The target is the nucleoside 2-deoxyribosyltransferase from Candidatus Pacearchaeota.

Target sequence: MKIQLAYKFTGENKEELQEILQKVIELLRDKGHETYAPIFDFSYEGKTKEEIYTGTLDKLDESDAMFVLIRGEEKSEGMLVELGYAIAKKKKIILAIKKGIESRTRYYAQIIIEFRDIPDMLNKLKKLEIR

Starting antibody Fv, numbered sequentially along each chain: VH: EVQLVQSGAEVKKPGASVKVSCKASGYTFKGQFRYWVRQAPGQGLEWIGEINKNLGTKNFNEKFKSRATLTVDTSTSTAYLELSSLRSEDTAVYYCARGYSSRYWGQGTLVTVSS VL: DIQMTQSPSSLSASVGDRVTITCKASQNINNRLAWFQQKPGKAPKGLIYSASNLASGVPSRFSGSGSGTDFTLTISSLQPEDFATYYCQQSKETPYTFGQGTKVEIK

Computed backbone of the complex, before any changes:
Amino acid sequence: MKIQLAYKFTGENKEELQEILQKVIELLRDKGHETYAPIFDFSYEGKTKEEIYTGTLDKLDESDAMFVLIRGEEKSEGMLVELGYAIAKKKKIILAIKKGIESRTRYYAQIIIEFRDIPDMLNKLKKLEIR
Amino acid sequence: EVQLVQSGAEVKKPGASVKVSCKASGYTFKGQFRYWVRQAPGQGLEWIGEINKNLGTKNFNEKFKSRATLTVDTSTSTAYLELSSLRSEDTAVYYCARGYSSRYWGQGTLVTVSS
Amino acid sequence: DIQMTQSPSSLSASVGDRVTITCKASQNINNRLAWFQQKPGKAPKGLIYSASNLASGVPSRFSGSGSGTDFTLTISSLQPEDFATYYCQQSKETPYTFGQGTKVEIK
């Protein structure tokens, strides 16, 4: 499958976020999937906010599934808009969410990975069959 | 496997500039941060700065910010460090690094600054 | 800037010894700590990332522990090839500072 990654971007440490997402992508690719993650694959230099916020929707149209990472209580408007779009387009939703976070996003996911910390998430993802 | 190959050793006079290249080969993630570190003879490691062209970000150790320029040529997968107004204390081996926790390192480039 | 202080600055040990090196951060860095090995004339080599995760291809005699401000690298049974200088580095916030290094010498 072609899987687009969604995550909170604004306000995050970009190096730390890339480290986490790289490990997720490596696991997904080891399972035979293709991936798209804006933090790696989109060129932000010289782009307007409109280009940044709407540019991922075209790539999402091309994908089969969306992998959503929720690590904290703070909401991401961009991620939630993309999730709404993916729901409307009937994309498969794979949700990785930190244990204890209340979110209606759980009700839209076909696959839920509830995790205590990032190593726990990665171990669960490694064992998971995604079709 | 990722390999980072740096340009060769350089000898410069005080006040000159140097430009060190770092070319990646093998599989790499697009849009990764590219890091620069130096090591003076007999001394420890000193972080110079980082660049991520895809994110449009550059961060520098303040010590170097006024004299260092970081660029990336994405078509050749090559990063560059340019250091201007060289002084003798800039004599060091300069390293590039990439990947999470600076996982991949170049072989180093010796820059000697002498009168 | 976050300062990283290593202890000891140098040590001598015999093959087979258990060696520990500590690294202290001037403020909380969570688990954002890496350990590197550097042999003379060579680039640093990553050993441990995220405080406790062994990098690919690194012998299991190396281990890392700690979180917050206090971190430890352990070599459970020192080998002749482990003669090197070891550095810690924080990656919590820029500039990503290194400790001053610990030189390990084999008796």
């Amino acid at each position: 499958m072609k899987i687009q990654l969604a995550y909170k971007f604004t306000g995050e440490n970009k190096e730390e976020l890339q480290e986490i997402l790289q490990k997720v992508i490596e696991l997904l690719r080891d399972k035979g999937h293709e991936t798209y993650a804006p933090i790696f694959d989109f060129s932000y230099e010289g782009k307007t906010k409109e280009e940044i916020y709407t540019g991922t929707l075209d790539k999402l149209d091309e994908s089969d599934a969306m992998f959503v990472l929720i690590r904290g209580e703070e909401k991401s408007e961009g991620m939630l808009v993309e999730l709404g779009y993916a729901i409307a387009k009937k994309k498969k939703i794979i949700l990785a969410i930190k244990k204890g976070i209340e979110s209606r996003t759980r009700y839209y996911a076909q696959i839920i990975i509830e995790f205590r910390d990032i190593p726990d998430m990665l171990n669960k993802l490694k064992k998971l069959e995604i079709r | 496997e990722v390999q980072l190959v740096q340009s060769g050793a350089e000898v410069k006079k005080p006040g000159a500039s140097v430009k060190v290249s770092c070319k990646a080969s093998g599989y790499t993630f697009k849009g990764q941060f590219r890091y620069w570190v130096r090591q003076a003879p007999g001394q420890g490691l000193e972080w110079i700065g980082e660049i991520n062209k895809n994110l449009g970000t550059k961060n520098f150790n303040e010590k170097f910010k006024s004299r260092a320029t970081l660029t990336v040529d994405t078509s050749t997968s090559t990063a560059y460090l340019e250091l201007s107004s060289l002084r003798s204390e800039d004599t060091a081996v300069y390293y590039c690094a990439r990947g999470y926790s600076s996982r991949y390192w170049g072989q180093g480039t010796l820059v000697t600054v002498s009168s | 800037d976050i300062q990283m202080t290593q202890s000891p600055s140098s040590l001598s040990a015999s093959v087979g010894d258990r060696v520990t090196i500590t690294c202290k951060a001037s403020q909380n860095i969570n688990n954002r700590l890496a350990w590197f090995q550097q042999k003379p004339g060579k680039a640093p080599k990553g050993l441990i990332y995220s405080a406790s995760n062994l990098a690919s291809g690194v012998p299991s005699r190396f281990s890392g522990s700690g979180s917050g401000t206090d971190f430890t690298l352990t070599i459970s049974s020192l080998q002749p090839e482990d003669f090197a200088t070891y550095y810690c580095q924080q990656s919590k916030e820029t500039p990503y500072t290194f400790g001053q290094g610990t030189k390990v010498e084999i008796k």

Every structure and every change in binding here comes from prediction, not measurement.

The first round, VH Phe29Leu/VH Thr57Ile/VL Lys92Asp, is likely to benefit binding relative to the starting design, and it becomes the incumbent. In CDR-H1, VH Phe29 lies against the target's Gln22 and Phe40; leucine keeps both and also reaches Ile25, so a branched aliphatic group seems to suit this largely hydrophobic patch. The other substituted positions make no steady contact before or after. Nearby, VH Gln32 settles against Phe40 and VH Tyr100 against Glu15, while the target's Glu19 trades a hydrogen bond from the VH Ser101 backbone for a salt bridge with VH Arg103. No single substitution can take the credit.

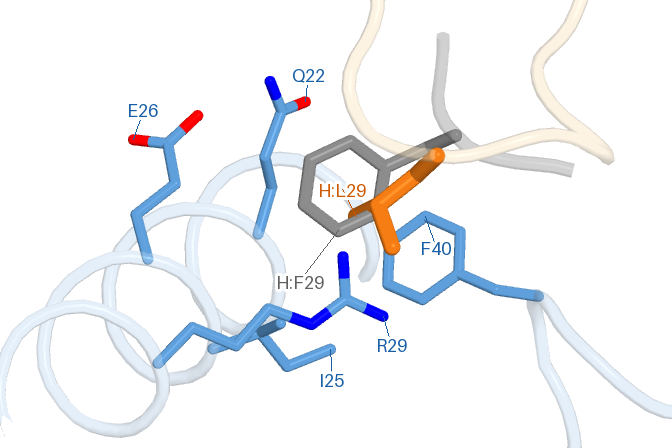
VH Phe29Leu, old side chain gray and new orange, with target Gln22, Ile25, Glu26, Arg29 and Phe40 in blue. The close-ups each come from a single predicted structure, whose polar contacts are dashed; only those that persist from model to model count as bonds in the text.

The model says VH Phe33Trp/VL Arg32Lys/VL Tyr96Trp greatly weakens the interface. No reliable pose emerges, so we have only the old contacts to reason from. VH Phe33 rests on the target's Lys14 and Glu15, VL Tyr96 also meets Glu15, and VL Arg32 grazes Asn13. Enlarging both rings around the same stretch of helix may overcrowd it.

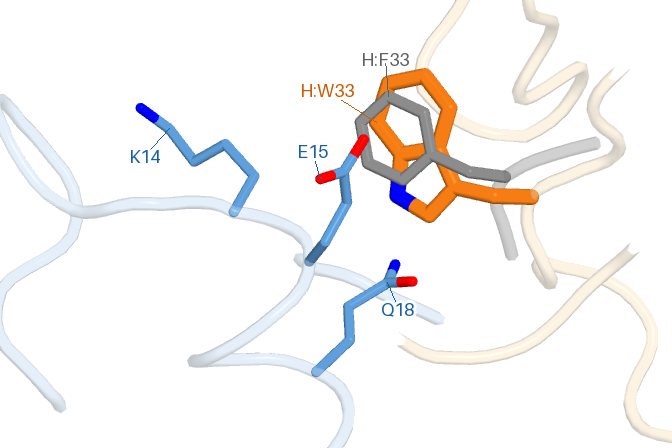
VH Phe33Trp overlaid on the incumbent's pose, with target Lys14, Glu15 and Gln18.

With VH Gln32Asn/VH Phe33Trp/VH Leu55Phe, predicted affinity drops steeply, and again the complex cannot be placed with confidence. VH Gln32 hydrogen-bonds to the target's Gln22 and touches Phe40, which a shorter amide might not reach. VH Leu55, in CDR-H2, fits against Phe9, Ile39 and Tyr44, where a rigid ring could be awkward. Tryptophan at VH 33 is common to this round and the previous one, which makes it suspect without isolating it.

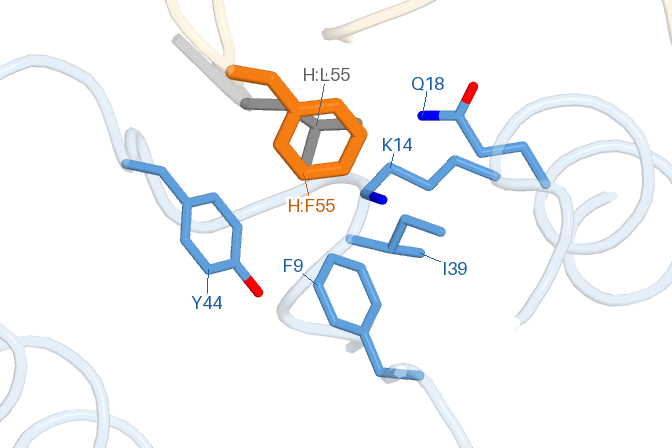
VH Leu55Phe with target Phe9, Lys14, Gln18, Ile39 and Tyr44.

Our model estimates that VH Lys53His alone sharply diminishes binding. The lysine, in CDR-H2, forms a salt bridge with the target's loop residue Glu45, and the variant has no dependable pose. Histidine is shorter and mostly uncharged at neutral pH, so it probably supplies neither the reach nor the charge this glutamate favors.

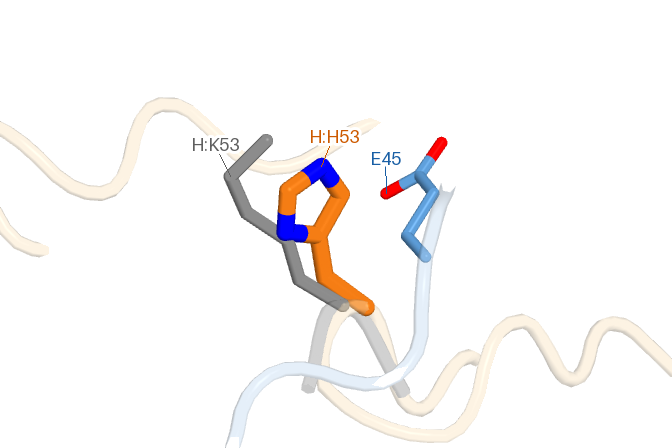
VH Lys53His with target Glu45.

VH Asn54Trp is likely to be highly detrimental compared with the incumbent, leaving no convincing docked structure. The asparagine side chain hydrogen-bonds to the backbone of the target's Phe40, while its own main chain pairs with that of Tyr44. I read this as a close polar fit against the target's backbone, where an indole can neither copy the amide's geometry nor easily find room.

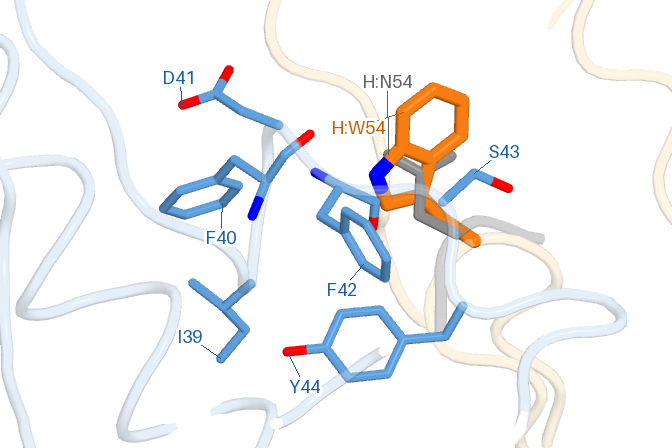
VH Asn54Trp with the target segment from Ile39 to Tyr44.

According to the model, VH Asn52Leu/VH Leu55Phe/VL Tyr96Leu severely weakens the interface, and the pose is unresolved. VH Asn52 only brushes the target's Gln18, but the other changes disturb established packing: VH Leu55 against Phe9, Ile39 and Tyr44, and the VL Tyr96 ring against Glu15. Phenylalanine at VH 55 has again arrived in company, so its share of the loss is uncertain.

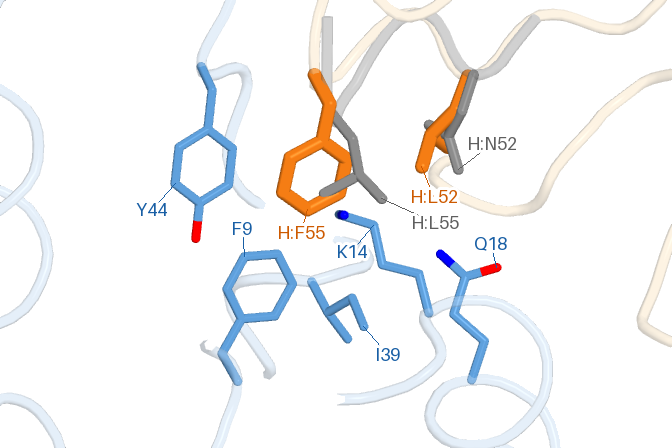
VH Leu55Phe and VH Asn52Leu with target Phe9, Lys14, Gln18, Ile39 and Tyr44.

For VH Leu55Val on its own, computed affinity falls a long way, with no trustworthy pose. Valine is still hydrophobic, but it is shorter and branches at the beta carbon, so it may fail to span the target's Phe9, Ile39 and Tyr44. Taken with the phenylalanine variants, this suggests that the site selects for leucine's shape as well as its greasiness.

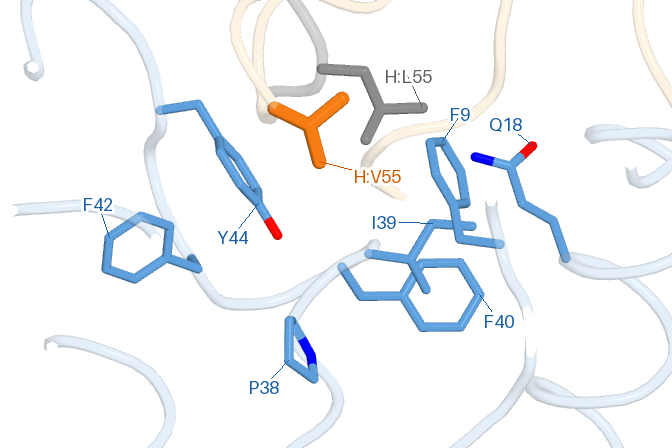
VH Leu55Val with target Phe9, Gln18, Pro38, Ile39, Phe40, Phe42 and Tyr44.

We estimate that VL Tyr96Phe boosts binding, and it is carried forward. This CDR-L3 ring lies against the target's Glu15 with or without its hydroxyl. The VH Tyr100 backbone gains a hydrogen bond to Glu19, while VH Gln32 loses its bond to Gln22. Perhaps the hydroxyl was partly buried without a good partner, though the contacts do not establish that.

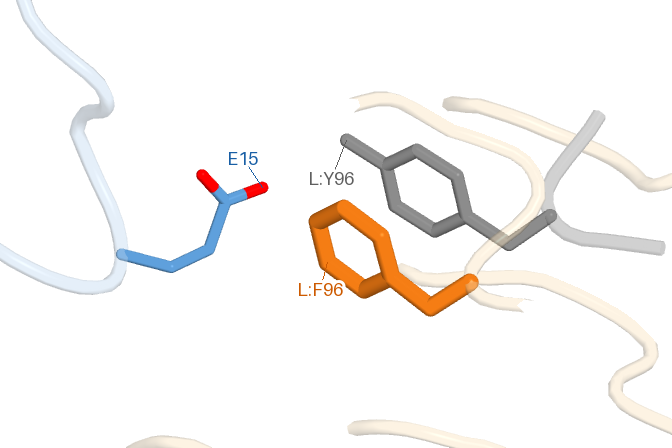
VL Tyr96Phe with target Glu15.

VL Ala55Gln is likely to be neutral for binding, so the incumbent stands. Neither side chain at this CDR-L2 position has a lasting contact with the target. Elsewhere, VH Gln32 recovers its hydrogen bond to Gln22, VH Asn54 touches Ser43, and the VH Tyr100 backbone lets go of Glu19. Such small exchanges apparently amount to little.

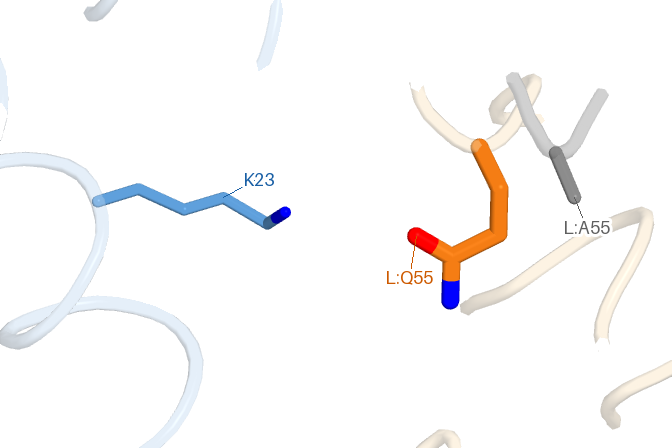
VL Ala55Gln with target Lys23.

The model has VH Tyr27Asp/VH Gly31Gln/VH Leu55Val weakening the interface drastically, to the point that no pose is credible. In CDR-H1, VH Tyr27 hydrogen-bonds to the target's Arg29 and the VH Gly31 backbone to Gln18. Aspartate may be too short for the former, and a side chain at VH 31 may upset the latter. However, valine at VH 55 was already enough for a large predicted loss, so we learn little about its companions.

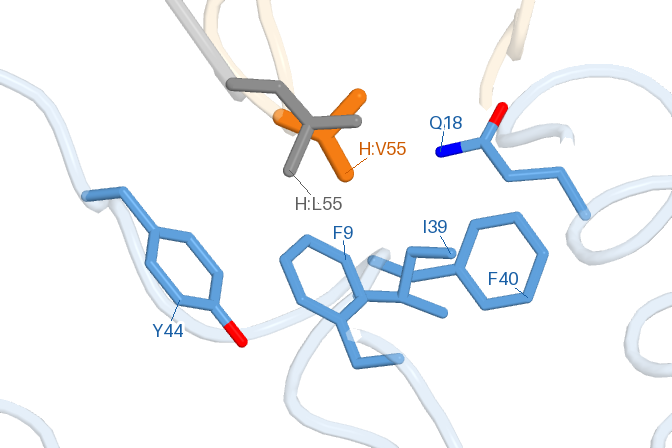
VH Leu55Val overlaid on the incumbent's pose, with target Phe9, Gln18, Ile39, Phe40 and Tyr44.

With VH Asn52Tyr, predicted affinity goes down. The asparagine hardly reaches the target's Gln18, whereas tyrosine presses on Lys14 and Glu15, and the pose shifts. VH Asn54 gains a hydrogen bond to the Ile39 backbone and VH Leu55 meets Lys14. But VH Gly31 loses its bond to Gln18, VH Phe33 comes off Lys14, and the salt bridge between VL Arg32 and Glu16 breaks. The larger ring seems to buy its contacts by displacing more useful ones.

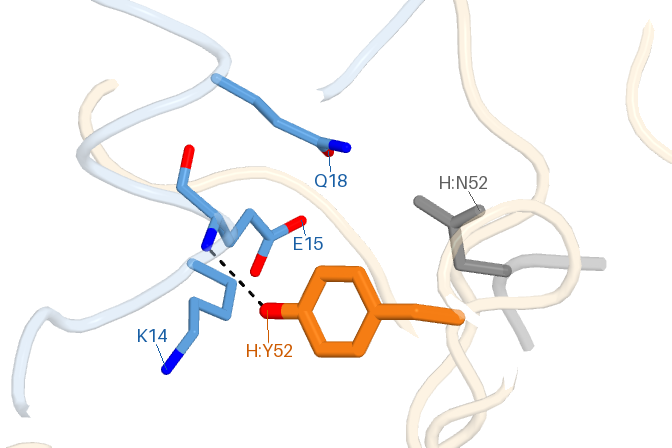
VH Asn52Tyr with target Lys14, Glu15 and Gln18.

Our model estimates that VH Ser102Leu/VL Ala55Gln/VL Ser91Asn improves binding, making this the new incumbent. The contacts do not explain why. VH 102, in CDR-H3, and VL 55 have no steady target partner in either form. VL 91, in CDR-L3, keeps its backbone hydrogen bond to the target's Asn13, and VH Tyr100 loses its own to Glu19. Since VL Ala55Gln was neutral alone, the other substitutions may be supporting the loop conformations, but neither is isolated.

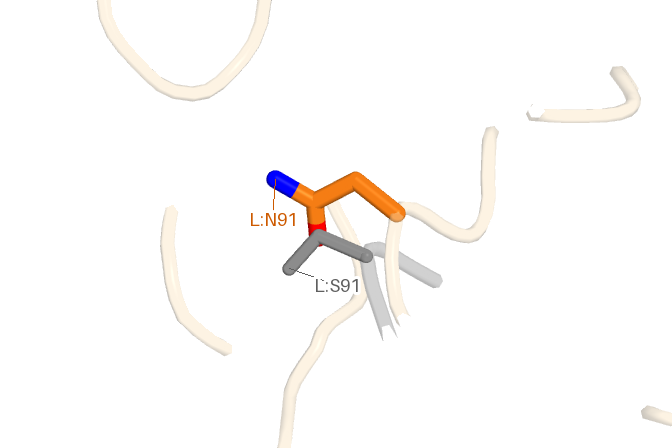
VL Ser91Asn, with no target residue close enough to be drawn.

Relative to that design, VH Tyr35Asp/VH Ile57Thr/VL Arg32Ile is likely to be very harmful, and it yields no reliable complex. VH Tyr35 lies against the target's Glu15, so aspartate would replace a ring with a repelling charge. VL Arg32, in CDR-L1, rests on Asn13 and pairs with Glu16, a salt bridge isoleucine cannot make. VH Ile57 only skims Lys14. Poorer electrostatics against these glutamates is a plausible cause.

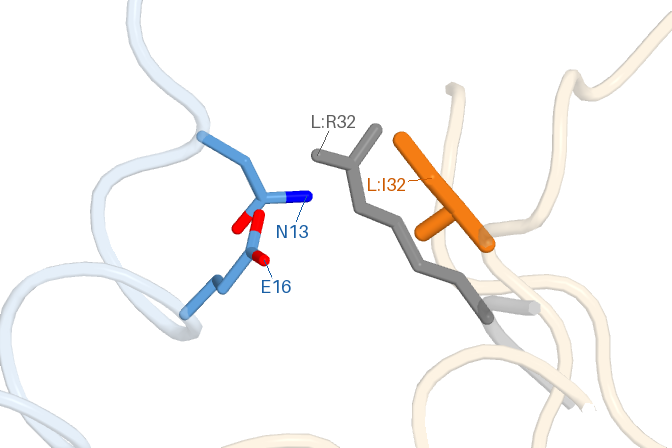
VL Arg32Ile with target Asn13 and Glu16.

The model says VH Leu29Ala/VH Gln32Gly/VL Arg32Lys badly weakens the interface, again without a settled pose. VH Leu29 covers the target's Gln22 and Phe40, and VH Gln32 also leans on Phe40, so trimming both would leave that ring poorly covered. Lysine at VL 32 keeps the charge but may not reproduce the guanidinium's fit to Asn13 and Glu16.

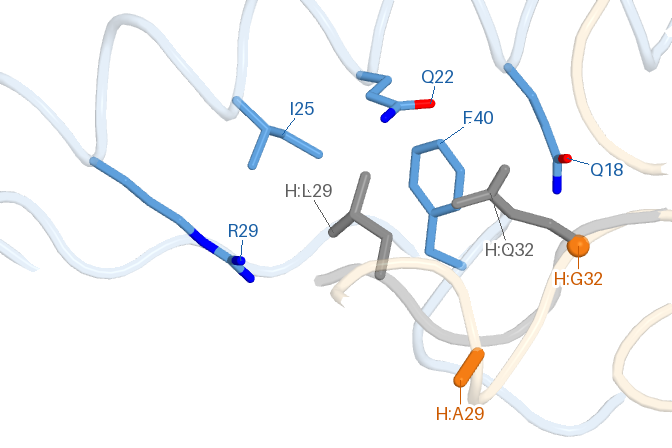
VH Leu29Ala and VH Gln32Gly overlaid on the incumbent's pose, with target Gln18, Gln22, Ile25, Arg29 and Phe40.

For VH Ile57Leu/VH Tyr100Ser/VL Tyr49Pro, computed affinity is far lower, although there is a pose to inspect. VH Tyr100, in CDR-H3, spreads across the target's Glu15, Glu16 and Glu19; serine keeps only Glu19, to which it hydrogen-bonds. Proline at VL 49 gives up a light touch on Lys23 and may distort the framework, while VH 57 still just grazes Lys14. VL Arg32 stops packing against Asn13, and VH Gln32 regains its bond to Gln22. The new hydrogen bonds seem poor compensation for the lost aromatic surface, though the proline could matter as much.

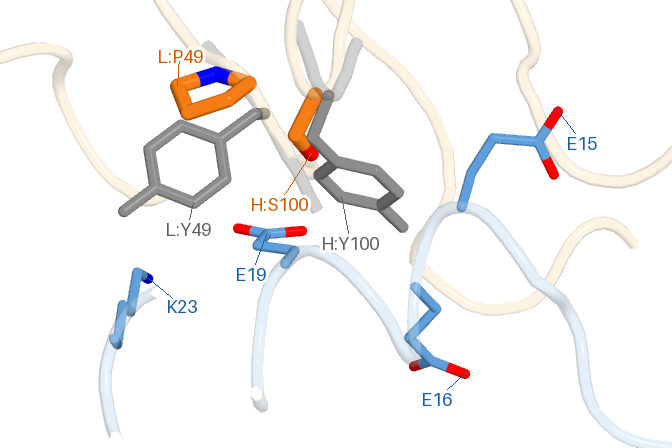
VH Tyr100Ser and VL Tyr49Pro with target Glu15, Glu16, Glu19 and Lys23.

We estimate that VH Leu29Phe/VH Tyr35Trp/VL Phe96Ile greatly diminishes binding, and the pose is again indeterminate. Phenylalanine at VH 29 sat against the target's Gln22 and Phe40 in the starting design, so it can be accommodated. My suspicion falls more on VH Tyr35 and VL Phe96, which both meet Glu15: enlarging one ring and removing the other probably spoils their joint fit.

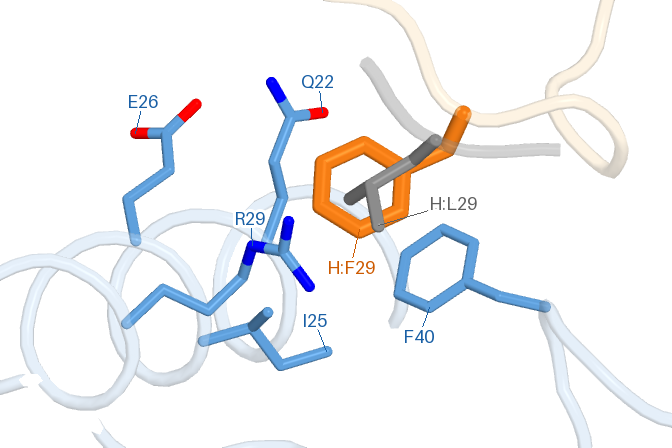
VH Leu29Phe with target Gln22, Ile25, Glu26, Arg29 and Phe40.

The best design overall is therefore the one from round twelve, carrying VH Phe29Leu/Thr57Ile/Ser102Leu and VL Ala55Gln/Ser91Asn/Lys92Asp/Tyr96Phe. It is predicted to bind far better than the start, with a confidently modelled interface.

Final sequence: VH: EVQLVQSGAEVKKPGASVKVSCKASGYTLKGQFRYWVRQAPGQGLEWIGEINKNLGIKNFNEKFKSRATLTVDTSTSTAYLELSSLRSEDTAVYYCARGYSLRYWGQGTLVTVSS VL: DIQMTQSPSSLSASVGDRVTITCKASQNINNRLAWFQQKPGKAPKGLIYSASNLQSGVPSRFSGSGSGTDFTLTISSLQPEDFATYYCQQNDETPFTFGQGTKVEIK

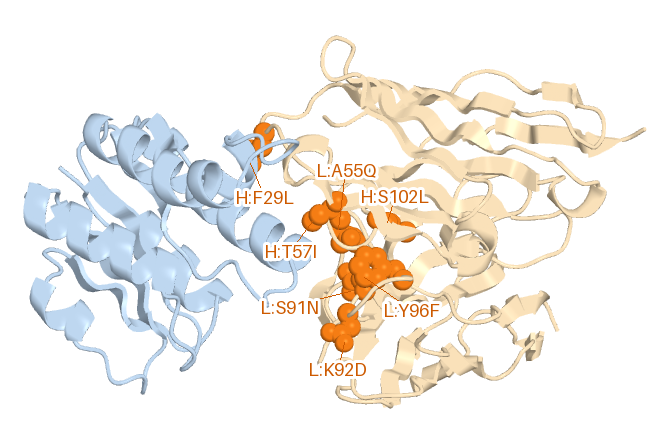
The final complex, target pale blue and binder pale orange, with side chains that differ from the start as orange spheres.

What the predictions favor on this target is close packing by moderately sized side chains, supported by well-placed polar groups. The clearest preferences are in CDR-H2. They are leucine at VH 55 for the target's Phe9, Ile39 and Tyr44, asparagine at VH 54 for the backbone of Phe40 and Tyr44, and lysine at VH 53 beside Glu45, although that pair packs without a salt bridge in the final model. In CDR-H1, the favored design covers Phe40 with VH Leu29 and VH Gln32, and offers the VH Gly31 backbone to Gln18.

Along the acidic helix, the models favor aromatic rings: VH Phe33, VH Tyr35, VH Tyr100 and VL Phe96 gather around Glu15, with phenylalanine preferred to tyrosine at VL 96. VL Arg32 supplies a positive charge for Glu16, and the backbones of VL Asn91 and VL Asp92 hold Asn13. Apart from that preference at VL 96, the evidence here comes from contacts and combined substitutions, so it is less firm. VH Glu50 remains close to the like charge of Glu15, an untested liability.

The predictions argue against bulky rings at VH 52 and 54, shortening VH 53 or 55, and, more tentatively, placing tryptophan or extra acid around Glu15 or stripping away the side chains that cover Phe40 and the helix glutamates.